The target was a HIT-like protein from Bacillota, possibly a single domain of the full protein.

Target sequence: MCLICDNQLFHGYTLFLYKHHGDKTELFHLDPTERAKFLEEMTIVAEAVSRAFGAEKINYELLGMGDAHLHWHLLPRVNGDIENYGNNGRGPVWWYPMEKMYSDDNKPSEEQLADMKSRLLE

The site comprised the target's N-terminal strand (M1 to C5), a helical surface including E40, E41, I44 and V45, and the C-terminal helix from E110 to L121. The starting design, a 69-residue minibinder, paired its first strand with the target's N-terminal strand and laid its helix against the C-terminal helix.

Starting design: QNAYLLFDIVDLVALPNGDRVVTIQLEDDDGNPLGTIIKRLFAGSTRSEVVSAKLDFKDPLLQRAWERR

Modelled complex:
């Protein structure tokens, strides 16, 4: 299941969720066929995100200390997207202050959201 | 953090030549279906083609953005 985050500090920031609820909260809980399909689906979405938003790199995060449900963070990165922070902006995204990252200034407008959805579906 | 629901991948089929056929169900933020897109992803390429599209956009902004593609 693919979602666009309401935080667009990194333009095109997307979530890819495992769609089944239950006790499967780790990649190794999935049987090999289901795990391979989940990874392939995530990879398809990541390539679409990279193409649609001109990413130089995708940062992939699979965490789970907050919400244990399997969900990928797909963070499109470009040079200069976060300056003067971490290892010259090259460190992990979560080193950036949470209050700046989740500012209302990073929310997409309805028109921006529709454009982002259309780009991803190409 | 909130998020906007976009689509679900409801089927993925690998073809013998390495192409993938992906079936995508579009959804609004309430989880209501907006339509289905079937795409073929060509092996060894970033190129794809829409095989089938059956869309009922209830969001006029999304419809206009899609039509401009």

All structures and binding effects described here were computed, not measured. Each mutant carried one binder substitution and was compared with the running best, initially the starting design.

## Mutant 1: Y4M

After Y4M, the predicted affinity was about the same. Y4, in the binder's first strand, hydrogen-bonded through its backbone to target I4 and lay against C5, D6, P108 and L113. Methionine kept only the backbone bond and the L113 contact, suggesting that a smaller hydrophobic group could suffice. The substitution was not retained.

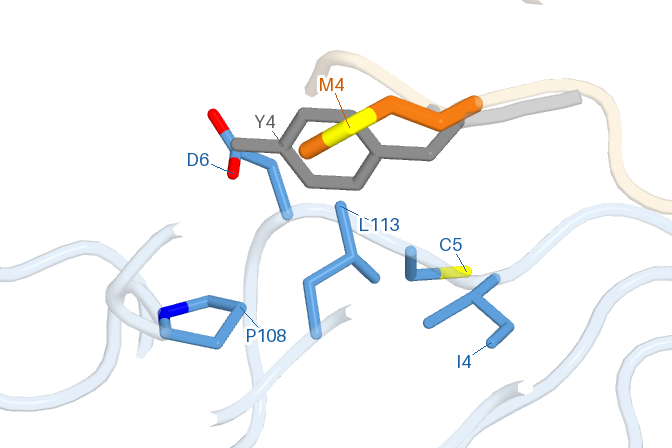
Y4M near target I4, C5, D6, P108 and L113, with the old side chain gray, the new one orange and target residues blue. Each close-up shows one of several predicted models, with close polar atoms joined by dashes; the text counts only contacts that most of the models share.

## Mutant 2: F7M

F7M was judged neutral for modelled binding and was set aside. First-strand F7 formed a backbone hydrogen bond with target C2 and touched C2, V45 and L121. Methionine lost that bond and V45, but its flexible, nonpolar chain still reached C2 and L121, which may have been enough.

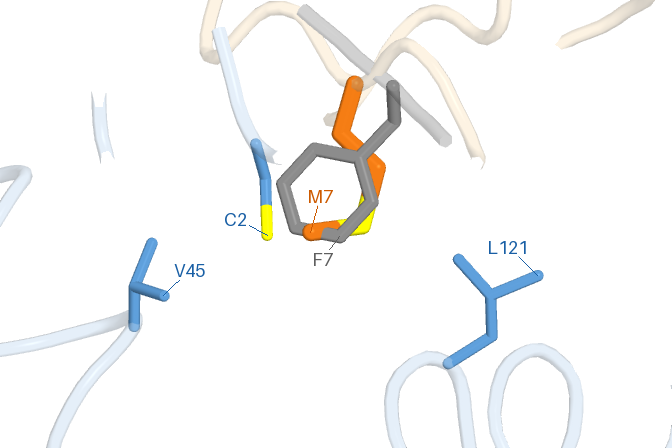
F7M beside target C2, V45 and L121.

## Mutant 3: L61N

With L61N, the target was expected to be held about equally tightly, and the running best stood. L61, in the binder's helix, rested against target E110 and E111. The asparagine mutant could not be placed reliably, so its contacts could not explain this tolerance.

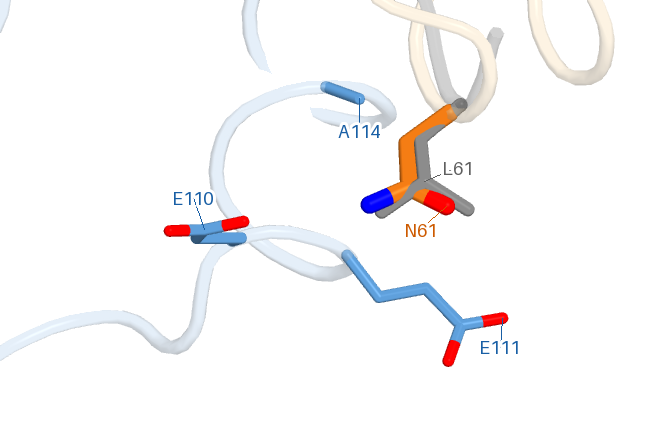
L61N beside target E110, E111 and A114.

## Mutant 4: L6E

Predicted affinity decreased following L6E, which was discarded. First-strand L6 made a backbone hydrogen bond with target C2 and nestled among C2, I4, K117 and L120. The mutant's placement was uncertain, but a carboxylate would plausibly be costly to bury in these largely nonpolar surroundings.

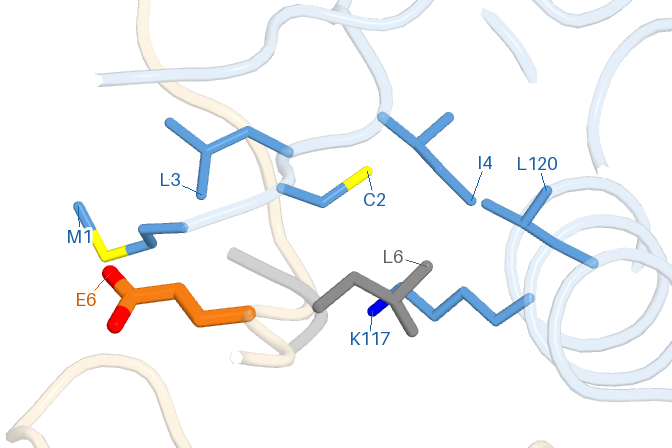
L6E among target M1, C2, L3, I4, K117 and L120.

## Mutant 5: K39L

After K39L, the computed affinity was lower, so lysine stayed. From the binder's third strand, K39 hydrogen-bonded to the backbone of target L121 and E122. A leucine side chain cannot donate such bonds, a possible cause, although the mutant yielded no dependable model of the complex.

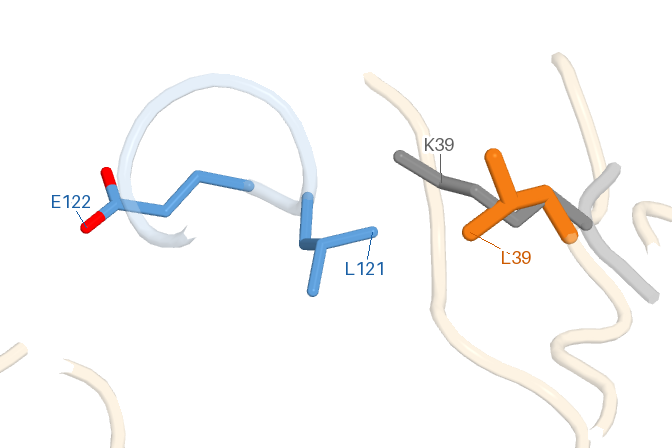
K39L beside target L121 and E122.

## Mutant 6: I9R

I9R was predicted to destabilize binding and was dropped. First-strand I9 touched target F16 and E41, with a backbone hydrogen bond to K19. Arginine's position remained unresolved; a long, charged chain may have fitted poorly where compact isoleucine had sat.

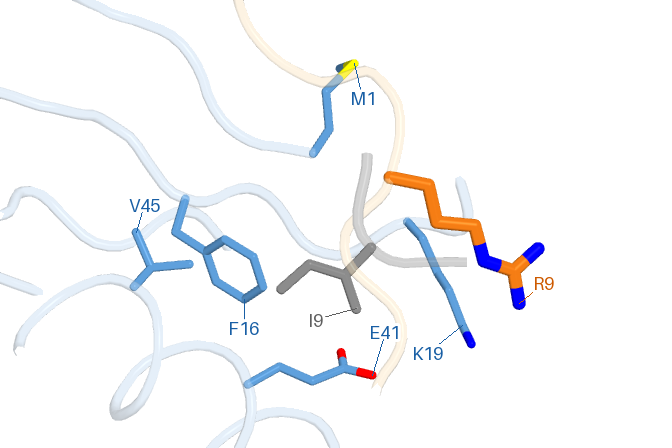
I9R among target M1, F16, K19, E41 and V45.

## Mutant 7: L26A

With L26A, the target was expected to be held far more tightly, and this mutant became the running best. L26, in the binder's second strand, had pressed against target L121, which alanine only grazed. Binder L6 and F57 now reached L121, and binder W66 met E122, although hydrogen bonds from binder K39 to target L121 and from binder A65 to target S118 disappeared. Trimming the leucine probably let L121 settle among the binder's other hydrophobic groups.

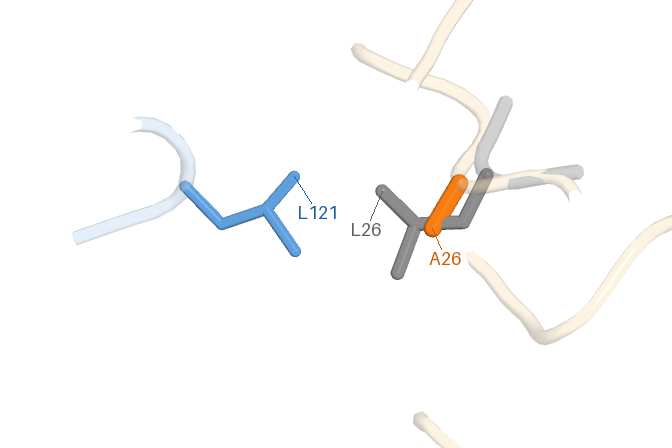
L26A beside target L121.

## Mutant 8: R20L

Predicted affinity fell sharply following R20L, which was rejected. Second-strand R20 lay against target E40 and formed a salt bridge with it. Leucine preserved the contact but could not pair with the carboxylate, suggesting that the charge was what mattered.

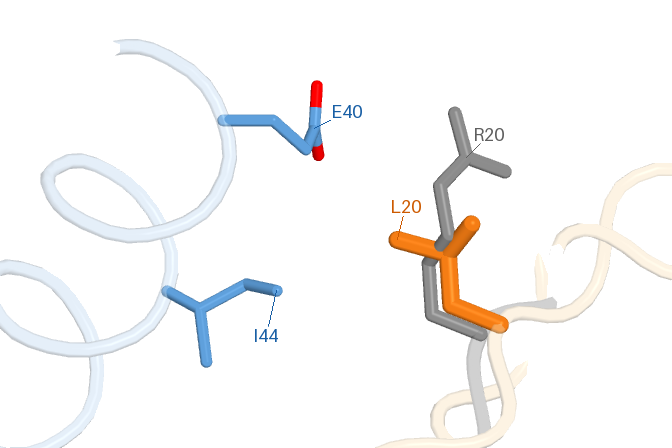
R20L beside target E40 and I44.

## Mutant 9: I9Y

After I9Y, the modelled affinity was much lower, and isoleucine was kept. The I9 contacts with target F16 and E41 gave way to no trustworthy arrangement. Since arginine had also lowered predicted affinity, this first-strand position may have lacked room for larger side chains.

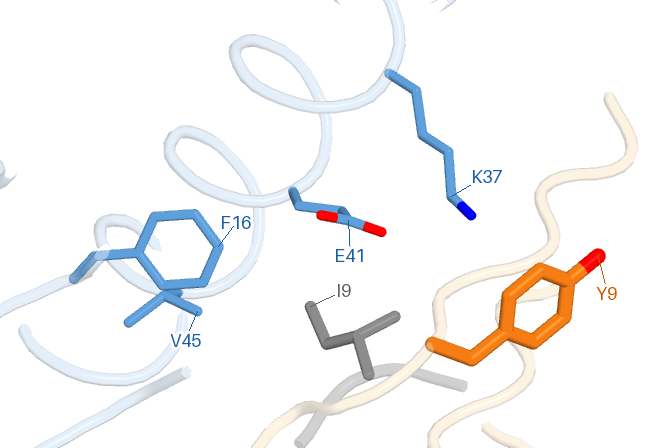
I9Y among target F16, K37, E41 and V45.

## Mutant 10: L62W

L62W was computed to be strongly destabilizing for binding and was not kept. Helical L62 touched target A114 and K117. Tryptophan retained K117, left A114, reached L121 and hydrogen-bonded to S118, while binder F57 lost L121. The bulky indole may have disturbed the fit around L121 that followed L26A.

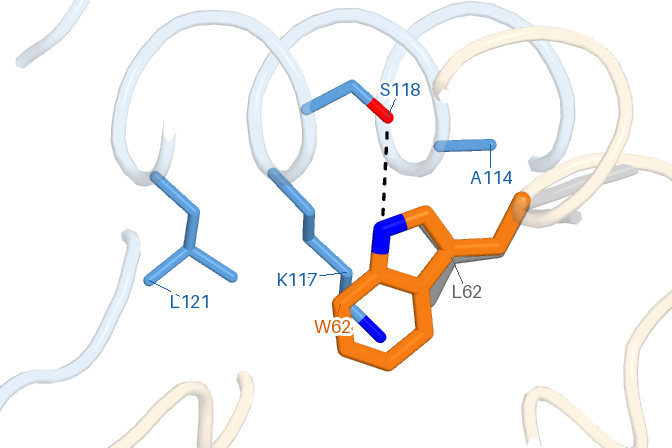
L62W among target A114, K117, S118 and L121.

## Mutant 11: F7L

With F7L, the target was expected to be held far more weakly, so phenylalanine remained. Leucine kept the backbone bond to target C2 and the C2 and L121 contacts, but lost V45. Neighboring binder L6 also lost its backbone bond to C2 and its contacts with L120 and L121. F7M had given up V45 without a predicted penalty, albeit before L26A, so the disturbance of L6 was the likelier cause.

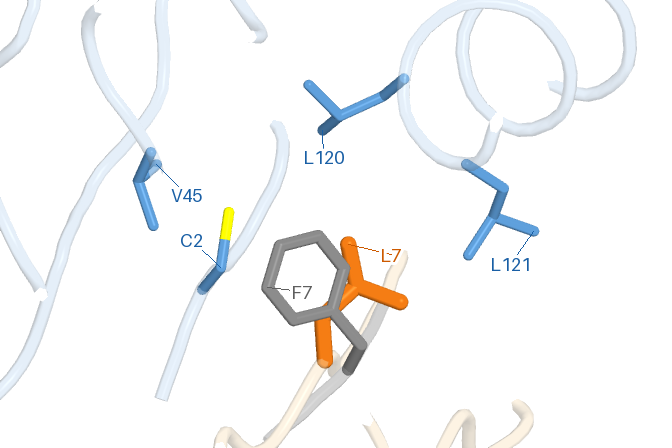
F7L among target C2, V45, L120 and L121.

## Mutant 12: R68S

Predicted affinity was roughly maintained following R68S, leaving the running best unchanged. Neither arginine nor serine at this position in the binder's helix touched the target persistently, consistent with a peripheral role. Binder E27 lost its contact with target M1 at no evident cost.

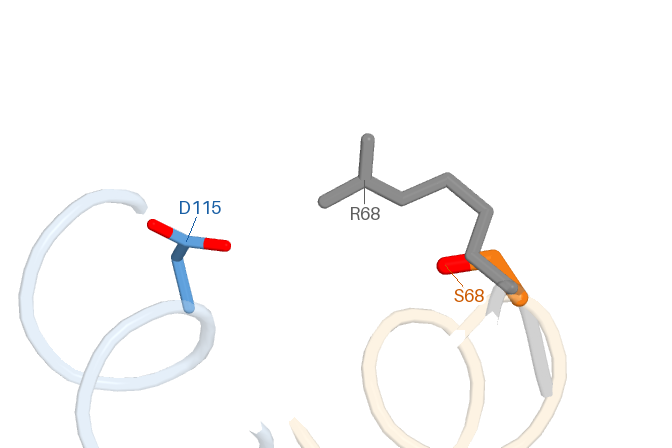
R68S near target D115.

## Mutant 13: Y4N

After Y4N, the computed affinity was much lower, and tyrosine stayed. Asparagine kept the backbone bond to target I4 and the L113 contact, and added hydrogen bonds to I4 and D6. It lost packing against C5, D6 and P108, but so had methionine in the earlier background. The difference may have been a polar amide beside nonpolar L113, together with binder F57 and A65 losing target L121 and A114, respectively.

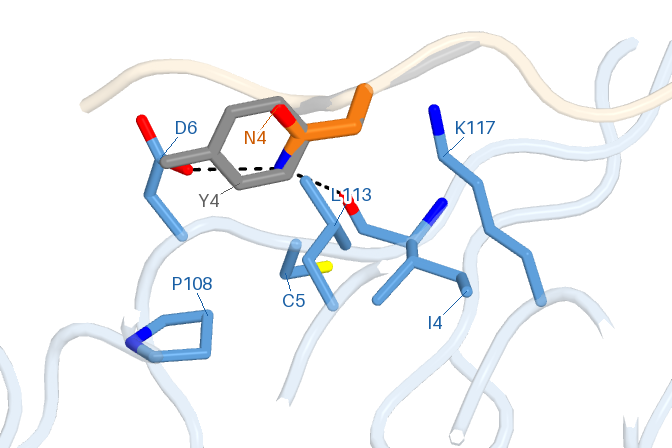
Y4N among target I4, C5, D6, P108, L113 and K117.

## Mutant 14: A3R

A3R was predicted to destabilize binding and was not adopted. First-strand A3 touched target L3, and arginine extended to L15 as well. The contacts offered no clear explanation, though placing a charge against leucines may have been unfavorable.

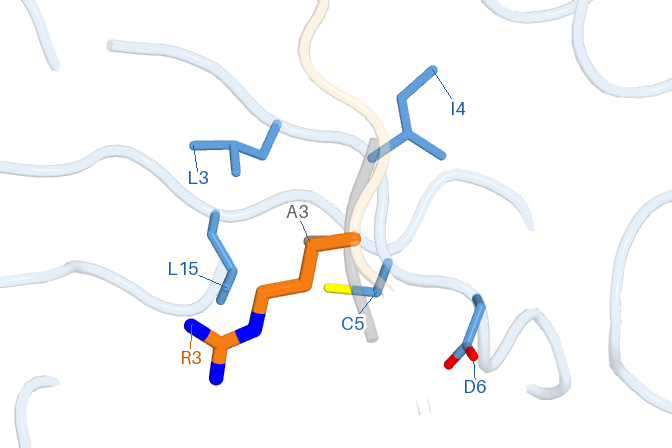
A3R near target L3, I4, C5, D6 and L15.

## Mutant 15: A65T

With A65T, the target was expected to be held more weakly, so alanine remained. Helical A65 faced target A114, and threonine also touched D115 and S118. Despite the wider contact, its β-branched side chain, less suited to helices, may have crowded the closely apposed surfaces.

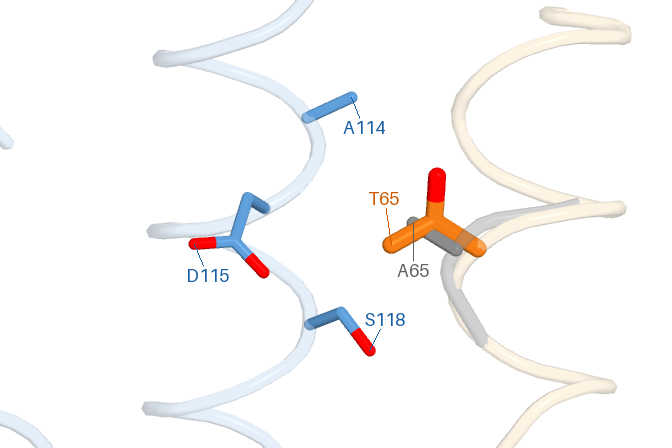
A65T beside target A114, D115 and S118.

## Mutant 16: N2L

Predicted affinity increased following N2L, and the mutant became the running best. In the binder's N-terminal loop, both asparagine and leucine formed a backbone hydrogen bond with target D6. Elsewhere, binder Y4 lost target C5 and binder E27 lost target M1. The contacts did not account for the gain.

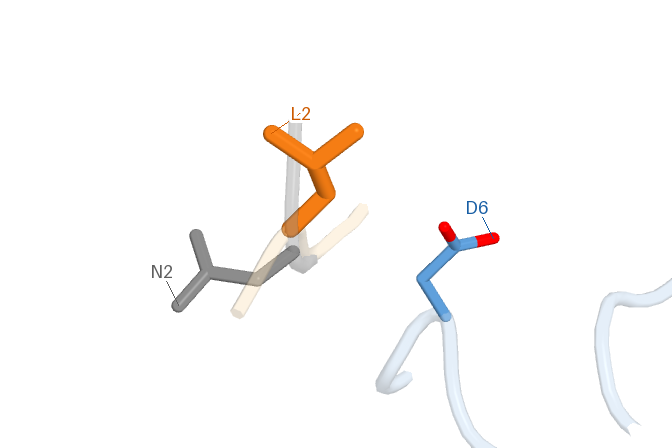
N2L beside target D6.

## Mutant 17: L5R

After L5R, the modelled affinity was higher, and the substitution was carried forward. Like leucine, arginine lay against target M1 and L3 from the first strand, and binder E27 regained M1. Arginine's aliphatic stem could have preserved the packing while its charged tip faced solvent or steadied E27, though neither role was established.

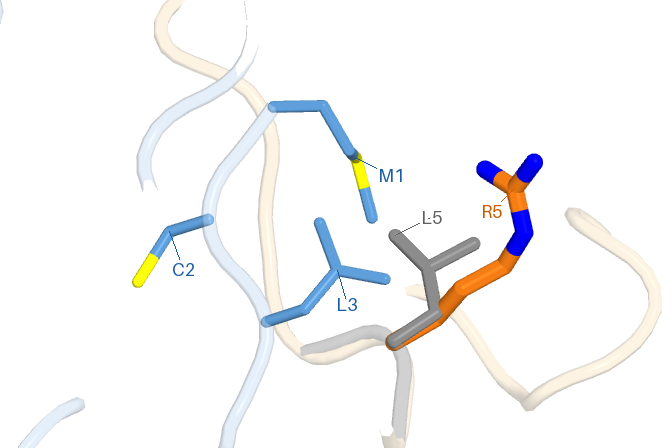
L5R beside target M1, C2 and L3.

## The resulting design

The best design overall was N2L+L5R+L26A. It had a confidently modelled interface and was predicted to bind far better than the starting design.

Final design: QLAYRLFDIVDLVALPNGDRVVTIQAEDDDGNPLGTIIKRLFAGSTRSEVVSAKLDFKDPLLQRAWERR

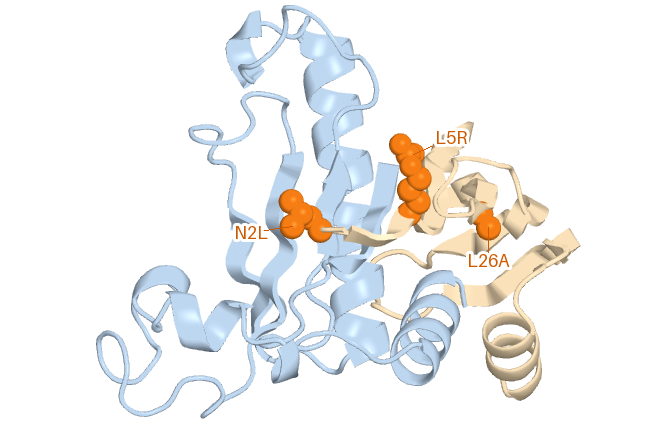
The final complex, with the target pale blue, the binder pale orange and the side chains that differ from the start shown as orange spheres.

## What the target favored

The predictions favored a binder strand paired through backbone hydrogen bonds with target C2, I4 and D6. Along it, binder position 4 suited tyrosine or methionine against target L113, position 6 leucine, position 7 phenylalanine (methionine was tolerated, leucine was not), and position 9 compact isoleucine. Leucine was preferred at position 2 and arginine at position 5.

Target L121 appeared to be the hydrophobic center, enclosed by binder L6, F7, I37, F57 and W66, with a small alanine at position 26 leaving it room. At the edges, the models favored binder R20 for a salt bridge with target E40, and binder K39 for hydrogen bonding to the target's C-terminal backbone. Binder positions 61 and 68 tolerated the small polar residues tried.

The changes to avoid, according to the predictions, were removing either of those basic side chains, introducing glutamate at position 6 or asparagine at position 4, and adding bulk at positions 3, 9, 62 or 65, even where it created new contacts.